# Designing a minibinder for an antibiotic biosynthesis monooxygenase

The target is an antibiotic biosynthesis monooxygenase from Actinomycetes.

Target sequence: MTEVSTVAVIIAKPGSSAEVERALRDLVEASHAEPGCLHYSLHRGLPDPNLFFTVEKWGSQGDLDAHLGSSHVAAALTAAGTLLAAPPNIMPAEPLTVGDPDKGVF

Starting binder sequence: SDKAALKRLENRYKKVEAADEDDDDEEANQLLMSLAVRLIYVFQRRLPGNPEFRQLFRDFFQAKDFEGQIKQLKKMLDAFRESIEAQQ

All structures and binding effects here are model predictions, and experiments might show something different.

## Design 1: M33Y

M33, on the binder's second helix, rests against the target's A74 and L77. What does M33Y, which puts an aromatic ring there, do to the starting sequence?

Predicted binding is much weaker, and the substitution is dropped. The model finds no reliable placement for the binder, so there are no new contacts to inspect. A rigid ring may fit this helical surface less well than flexible methionine.

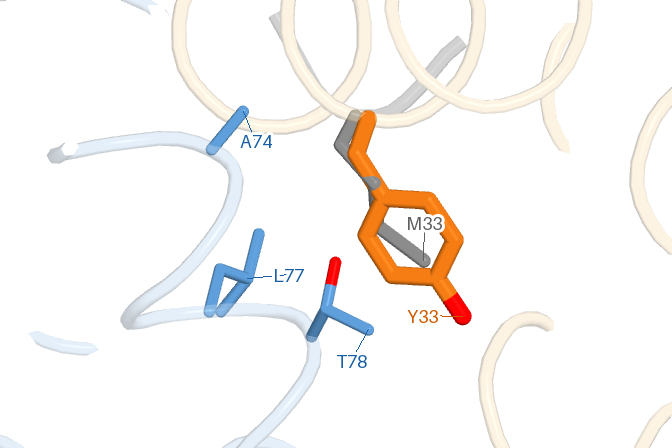
M33Y is shown near target A74, L77 and T78, with the old side chain gray, the new one orange and target residues blue. The close-ups each come from a single predicted structure, whose polar contacts are dashed; the discussion ignores those that don't recur across predictions.

## Design 2: A19L

The binder's A19 lies in helix 1 and makes no lasting contact with the target. Does the larger hydrophobic side chain of A19L matter?

Predicted binding is essentially unchanged, so the parent sequence, meaning the best design so far, stays. Leucine does not engage the target either, which probably explains the indifference.

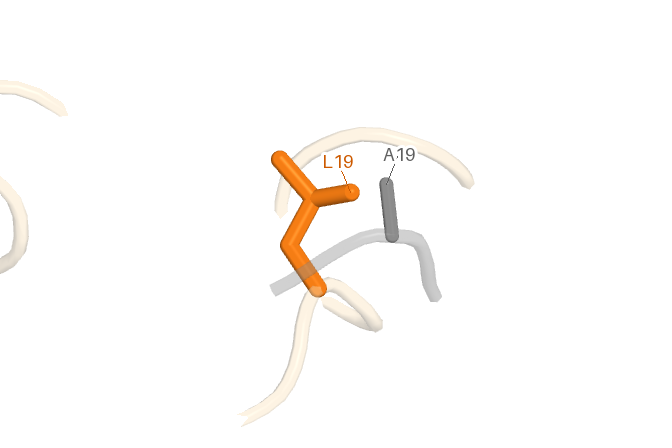
A19L is shown with no target residue near enough to draw.

## Design 3: D25L+R45Q+R54A

On binder helix 2, D25 has no regular partner and R45 leans on target P92, while R54 on helix 3 leans on target P87. What follows when D25L+R45Q+R54A removes all three charges?

The predictions show little difference, and none of the substitutions is kept. L25 stays clear of the target, while Q45 and A54 still meet their prolines. Those contacts seem not to require arginine.

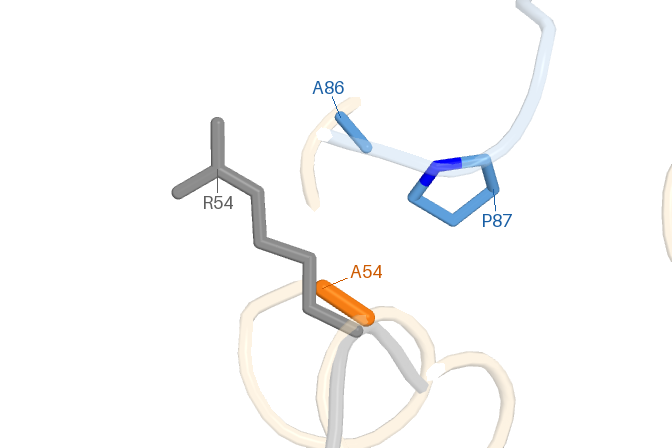
R54A is shown beside target A86 and P87.

## Design 4: A36D

A36, in binder helix 2, just grazes the target's L77. How does A36D, which adds a negative charge there, fare?

It is a much poorer predicted binder, with no dependable docking arrangement, and is discarded. A carboxylate beside leucine would probably give up water without gaining a polar partner. Aspartate also favors helices less than alanine does.

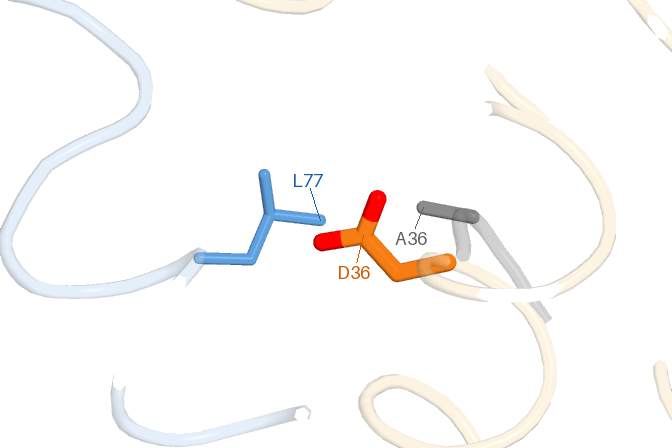
A36D is shown near target L77, with the variant overlaid on the earlier design's pose.

## Design 5: F61R

The ring of F61, on binder helix 3, covers target L77, G81 and T82. What happens with the long, positive side chain of F61R?

This substitution is expected to hurt badly and is not kept. R61 retains G81 and T82 and hydrogen bonds to the backbone of target L84, but it leaves L77 and comes close to the target's positive K13. The binder's F57 also loses touch with target L84 and P88. Repulsion and disturbed packing likely outweigh the new bond.

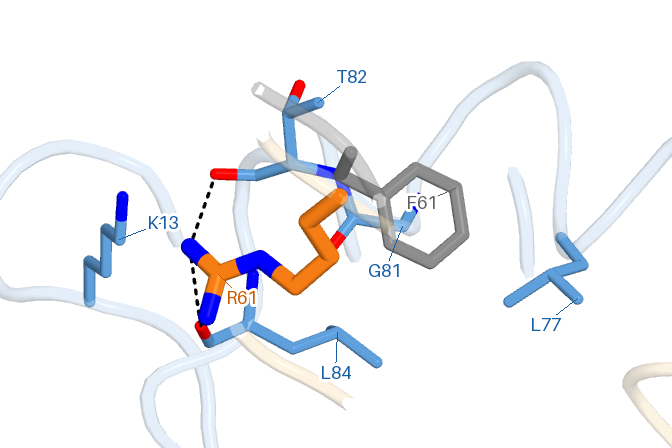
F61R is shown among target K13, L77, G81, T82 and L84.

## Design 6: Y41E

Y41 reaches from binder helix 2 to the target's L68, I90 and P92, a hydrophobic patch spanning helix and strand. Where does Y41E lead?

Predicted binding becomes far weaker, so tyrosine stays. The binder docks differently, with E41 against target T78. Glutamate is a poor match for a nonpolar patch, and the shift suggests that the ring helps hold the binder in position.

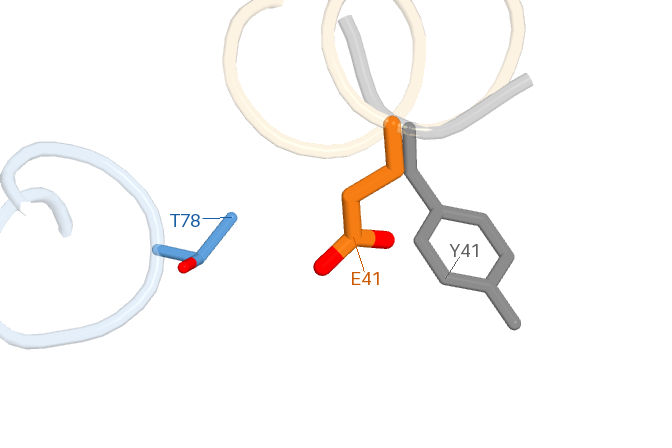
Y41E is shown near target T78, with the old binder overlaid on the new pose.

## Design 7: M33F

The binder's M33 contacts target A74 and L77. How does M33F, a ring without tyrosine's hydroxyl, compare with the parent sequence?

It is expected to hurt greatly and is set aside. F33 keeps both partners and adds target T78, so the contacts alone do not explain the drop. Since both aromatic residues fare poorly, the ring's shape is a likelier problem than the hydroxyl.

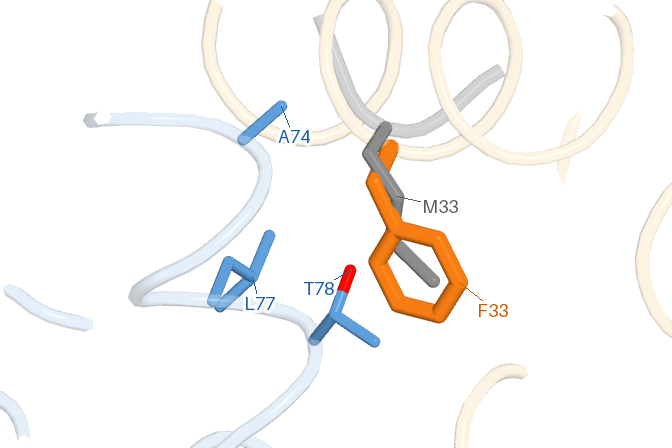
M33F is shown against target A74, L77 and T78.

## Design 8: V37A+R58A+F61V

The binder's V37, in helix 2, sits against target L68, V73 and L77. In helix 3, R58 has no steady partner and F61 covers target L77, G81 and T82. What comes of shrinking all three with V37A+R58A+F61V?

Predicted binding is stronger, and this becomes the parent sequence. A37 only brushes valine's former partners, A58 stays out of contact, and V61 keeps G81 and T82. Elsewhere, binder S34 meets target G69, Y41 hydrogen bonds to target Q61, and Q44 settles against target P88. Smaller side chains may let the helices seat better, though no single substitution can be credited.

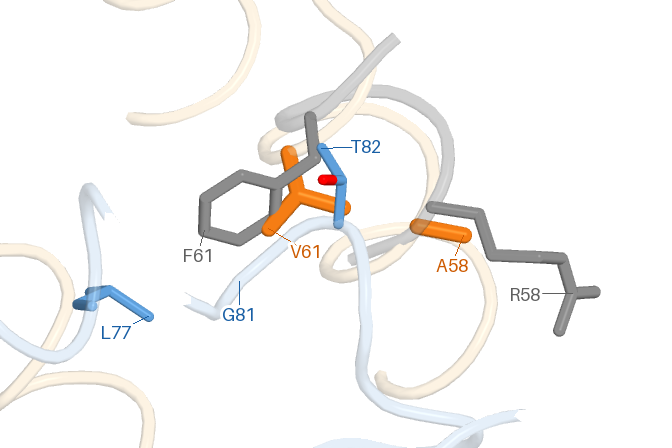
F61V and R58A are shown with target L77, G81 and T82.

## Design 9: R38A

R38, on binder helix 2, forms a salt bridge with target D65 and a hydrogen bond to its backbone. What is the effect of R38A?

The result is a poorer predicted binder, so arginine remains. A38 has no lasting target contact, and binder Q44 loses its hydrogen bond to the backbone of target P87. Arginine's reach and charge appear well suited to the acidic D65.

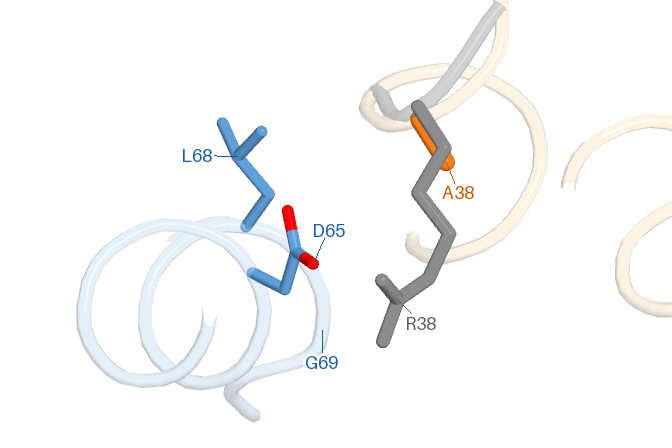
R38A is shown near target D65, L68 and G69.

## Design 10: F57Y

F57, on binder helix 3, lies against the target loop containing L84, A86, P87 and P88. What does the added hydroxyl of F57Y bring?

Predicted binding stays about level, and the parent sequence is retained. Y57 keeps A86, P87 and P88 and hydrogen bonds to the backbone of target G81. It gives up L84, however, and binder Q44 loses its bond to the P87 backbone. The gains and losses may simply cancel.

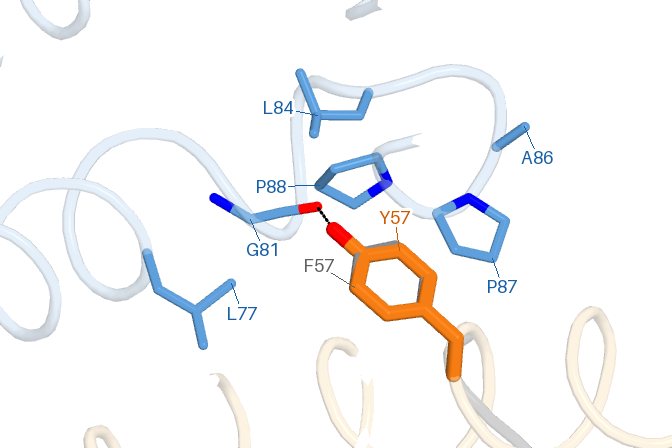
F57Y is shown with target G81, L84, A86, P87 and P88.

## Design 11: F57E

The binder's F57 still covers that same nonpolar target loop. How does the design respond to the acidic side chain of F57E?

Far weaker predicted binding rules this substitution out. The binder adopts another pose, in which E57 has no consistent partner. Given that tyrosine is tolerated, the proline-rich loop seems to favor a broad ring over a charged group.

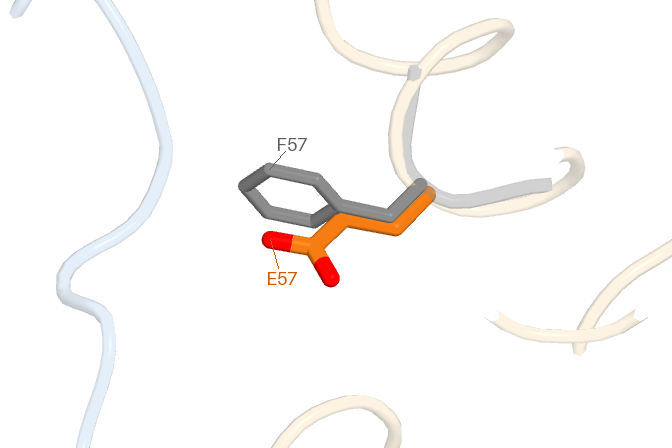
F57E is shown with the old binder overlaid on the new pose and no target residue close enough to draw.

## Design 12: V42Y

V42, in binder helix 2, makes no sustained contact with the target. Does V42Y, with its longer reach and hydroxyl, change anything?

The substitution is expected to help and joins the parent sequence. Y42 hydrogen bonds to target Q61 and D65, polar partners that valine could not engage. These bonds probably more than repay the contacts that binder Q44 loses with target P87, P88 and N89.

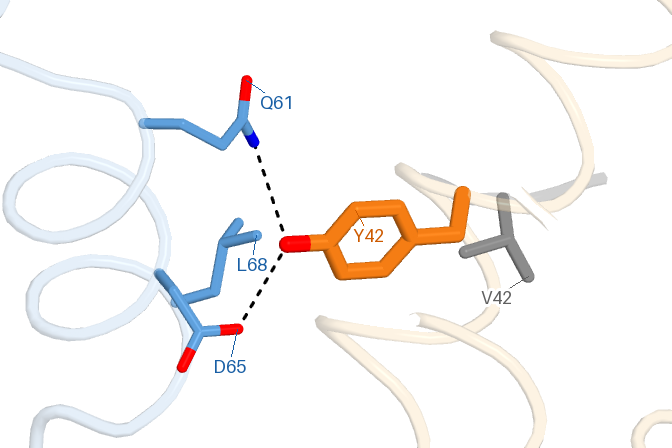
V42Y is shown beside target Q61, D65 and L68.

## Design 13: R12Q

In the current parent sequence, R12 on binder helix 1 forms a salt bridge with target D65. What happens when R12Q removes that charge?

Predicted binding hardly moves, and the substitution is not adopted. Q12 has no steady partner, binder R54 picks up target A86, and binder I40 loses target L77. This salt bridge may be dispensable because the binder's R38 and Y42 already attend to D65.

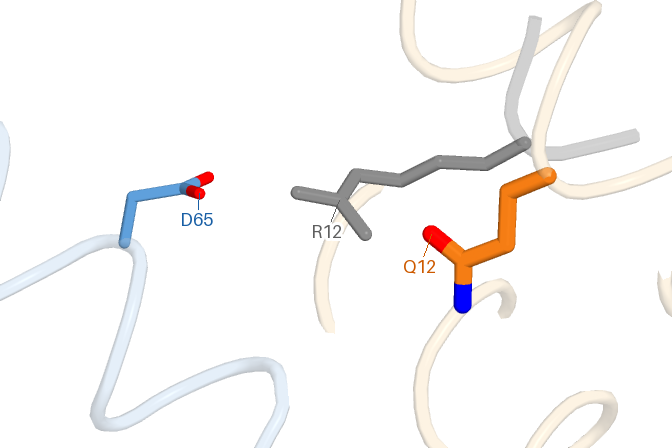
R12Q is shown near target D65.

## Design 14: Y41T+R54W+F57M

The binder's Y41 now covers target L64, L68, I90 and P92. R54 touches target P87, and F57 lies on target A86, P87 and P88. How does Y41T+R54W+F57M perform?

It is a far poorer predicted binder and is dropped, with no trustworthy pose to examine. Removing the rings at both 41 and 57 is a plausible cause, although the three substitutions cannot be judged separately.

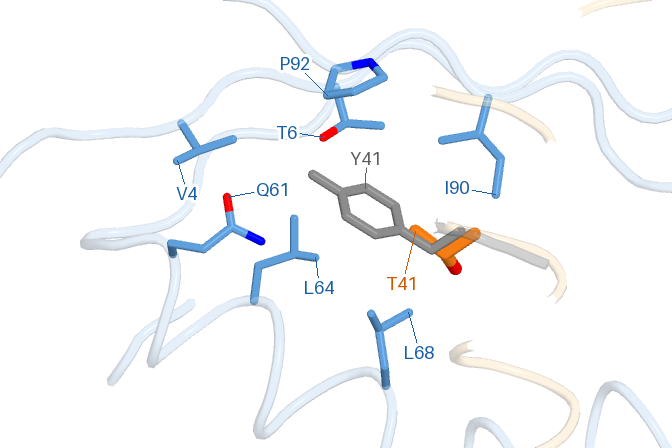
Y41T is shown near target L64, L68, I90 and P92, with the variant overlaid on the earlier design's pose.

## Design 15: A5V

A5 sits near the start of binder helix 1, without a regular target contact. What does the branched side chain of A5V do?

Predicted binding is stronger, and V5 is carried forward. Valine makes no steady contact either, but binder Q44 gains a hydrogen bond to the backbone of target I90. Any effect is presumably indirect, and the contacts do not reveal how it arises.

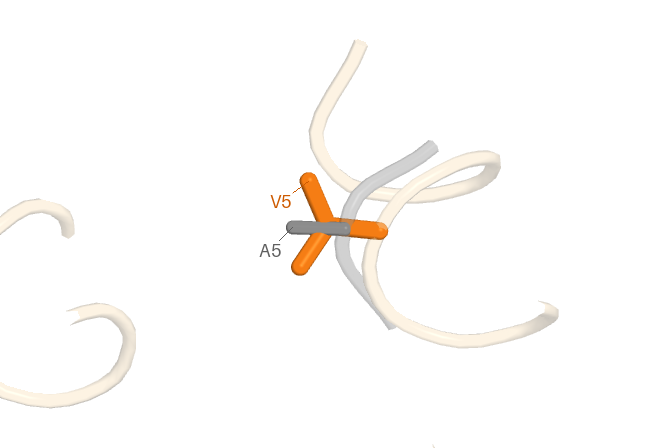
A5V is shown with no target residue within drawing range.

## Design 16: Q30T+M33Y+Q69K

On binder helix 2, Q30 touches target S71 and M33 touches target A74 and L77. Q69, on binder helix 4, has no stable partner. What is the combined effect of Q30T+M33Y+Q69K?

Together they are expected to hurt, so the parent sequence stands. T30 keeps S71, Y33 adds target T78, and K69 stays unengaged. Binder I40 gains target I90, while Q44 loses its bond to that residue's backbone. The result agrees with the earlier rings at 33, but does not isolate tyrosine as the cause.

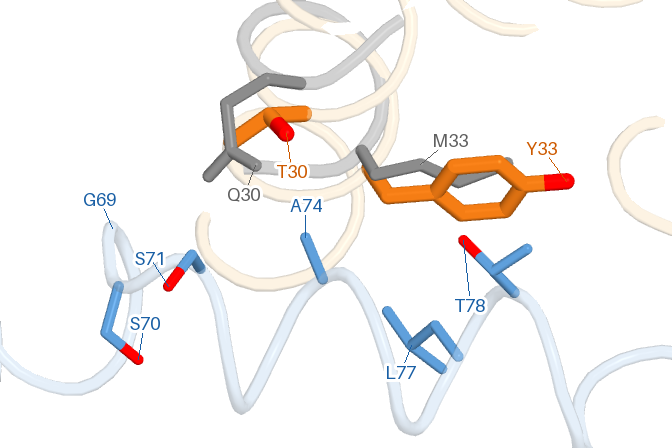
M33Y and Q30T are shown with target S71, A74, L77 and T78.

## Design 17: A37W+Y41D+R54W

The binder's A37 lightly touches target L68, V73 and L77. Y41 covers target L64, L68, I90 and P92 and hydrogen bonds to target Q61, while R54 meets target P87. What does A37W+Y41D+R54W produce?

Predicted binding is very much weaker, and all three are discarded. The model cannot settle on a complex. Tryptophan may crowd the space at 37, and aspartate would bring charge to a hydrophobic patch, but their shares are unknown.

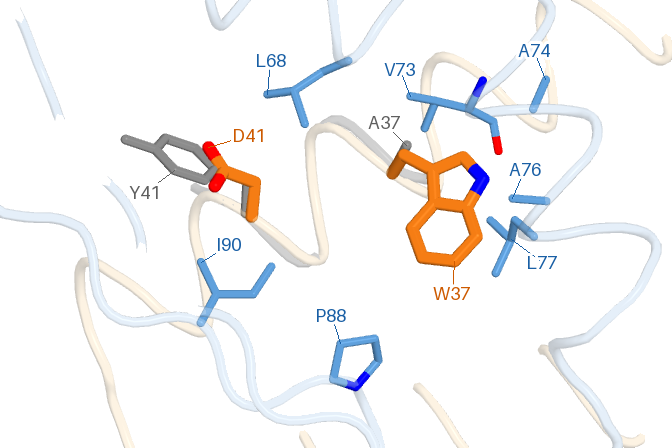
A37W and Y41D are shown near target L68, V73, L77 and I90, with the variant overlaid on the earlier design's pose.

## Design 18: R54A

The binder's R54 rests against target P87. What does R54A do on its own?

It is a comparable predicted binder, and the parent sequence is kept. A54 still touches P87, binder Q30 gains a hydrogen bond to the backbone of target G69, and binder Q44 meets target I90. As design 3 suggested, the part of the side chain nearest the backbone seems sufficient.

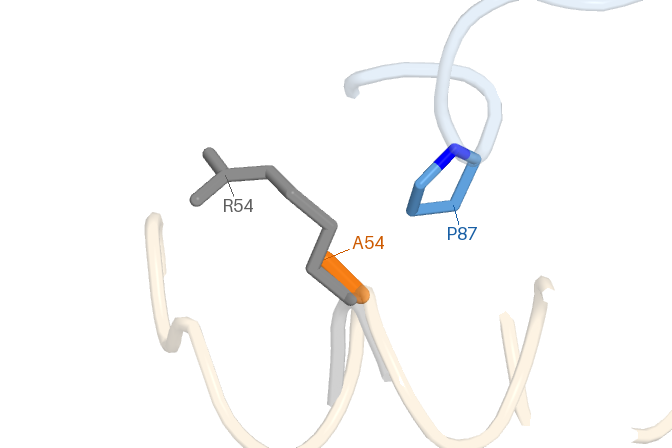
R54A is shown next to target P87.

## Design 19: Y41N

The binder's Y41 spans target L64, L68, I90 and P92 and hydrogen bonds to target Q61. How does Y41N, smaller and polar but uncharged, compare?

Predicted binding is weaker, so tyrosine is retained. N41 keeps only L68. The binder's M33, Y42 and Q44 gain contacts with target T78, L68 and P87 respectively, but its Q44 and R45 lose hydrogen bonds to the target's I90 backbone and Q61. Even without a charge, a short side chain apparently cannot replace the ring's coverage.

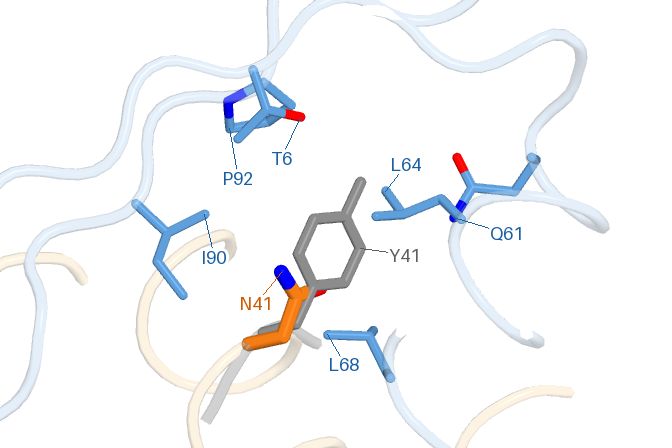
Y41N is shown among target Q61, L64, L68, I90 and P92.

## What the predictions favor

The best sequence is design 15, which carries A5V+V37A+V42Y+R58A+F61V. It is a far better predicted binder than the start, and its interface is modelled with confidence.

Final binder sequence: SDKAVLKRLENRYKKVEAADEDDDDEEANQLLMSLAARLIYYFQRRLPGNPEFRQLFADFVQAKDFEGQIKQLKKMLDAFRESIEAQQ

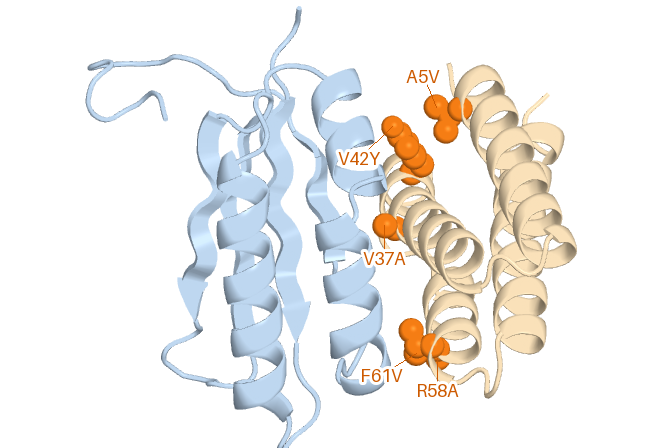
The whole final complex is shown with the target pale blue, the binder pale orange and side chains that differ from the start as orange spheres.

Binder helices 2 and 3 carry the interface. The predictions favor tyrosine at 41, covering target L64, L68, I90 and P92, and phenylalanine or tyrosine at 57, against target A86, P87 and P88. Beside target A74 and L77, methionine at 33 is preferred to either ring tried.

At the polar edge, they favor arginine at 38 and tyrosine at 42, both engaging target D65. The binder's S34 and Q44 bond to the target backbone, though neither was varied. Alanine at 37 and valine at 61 are favored as part of a set with A58, and valine at 5 for reasons that remain unclear. Binder positions 12, 19 and 54 tolerate the single substitutions tried.

The predictions argue against acidic residues at binder positions 36, 41 and 57, which face nonpolar surfaces, and against arginine at 61, near target K13. They also discourage shortening the side chains at 38 and 41 or placing an aromatic ring at 33.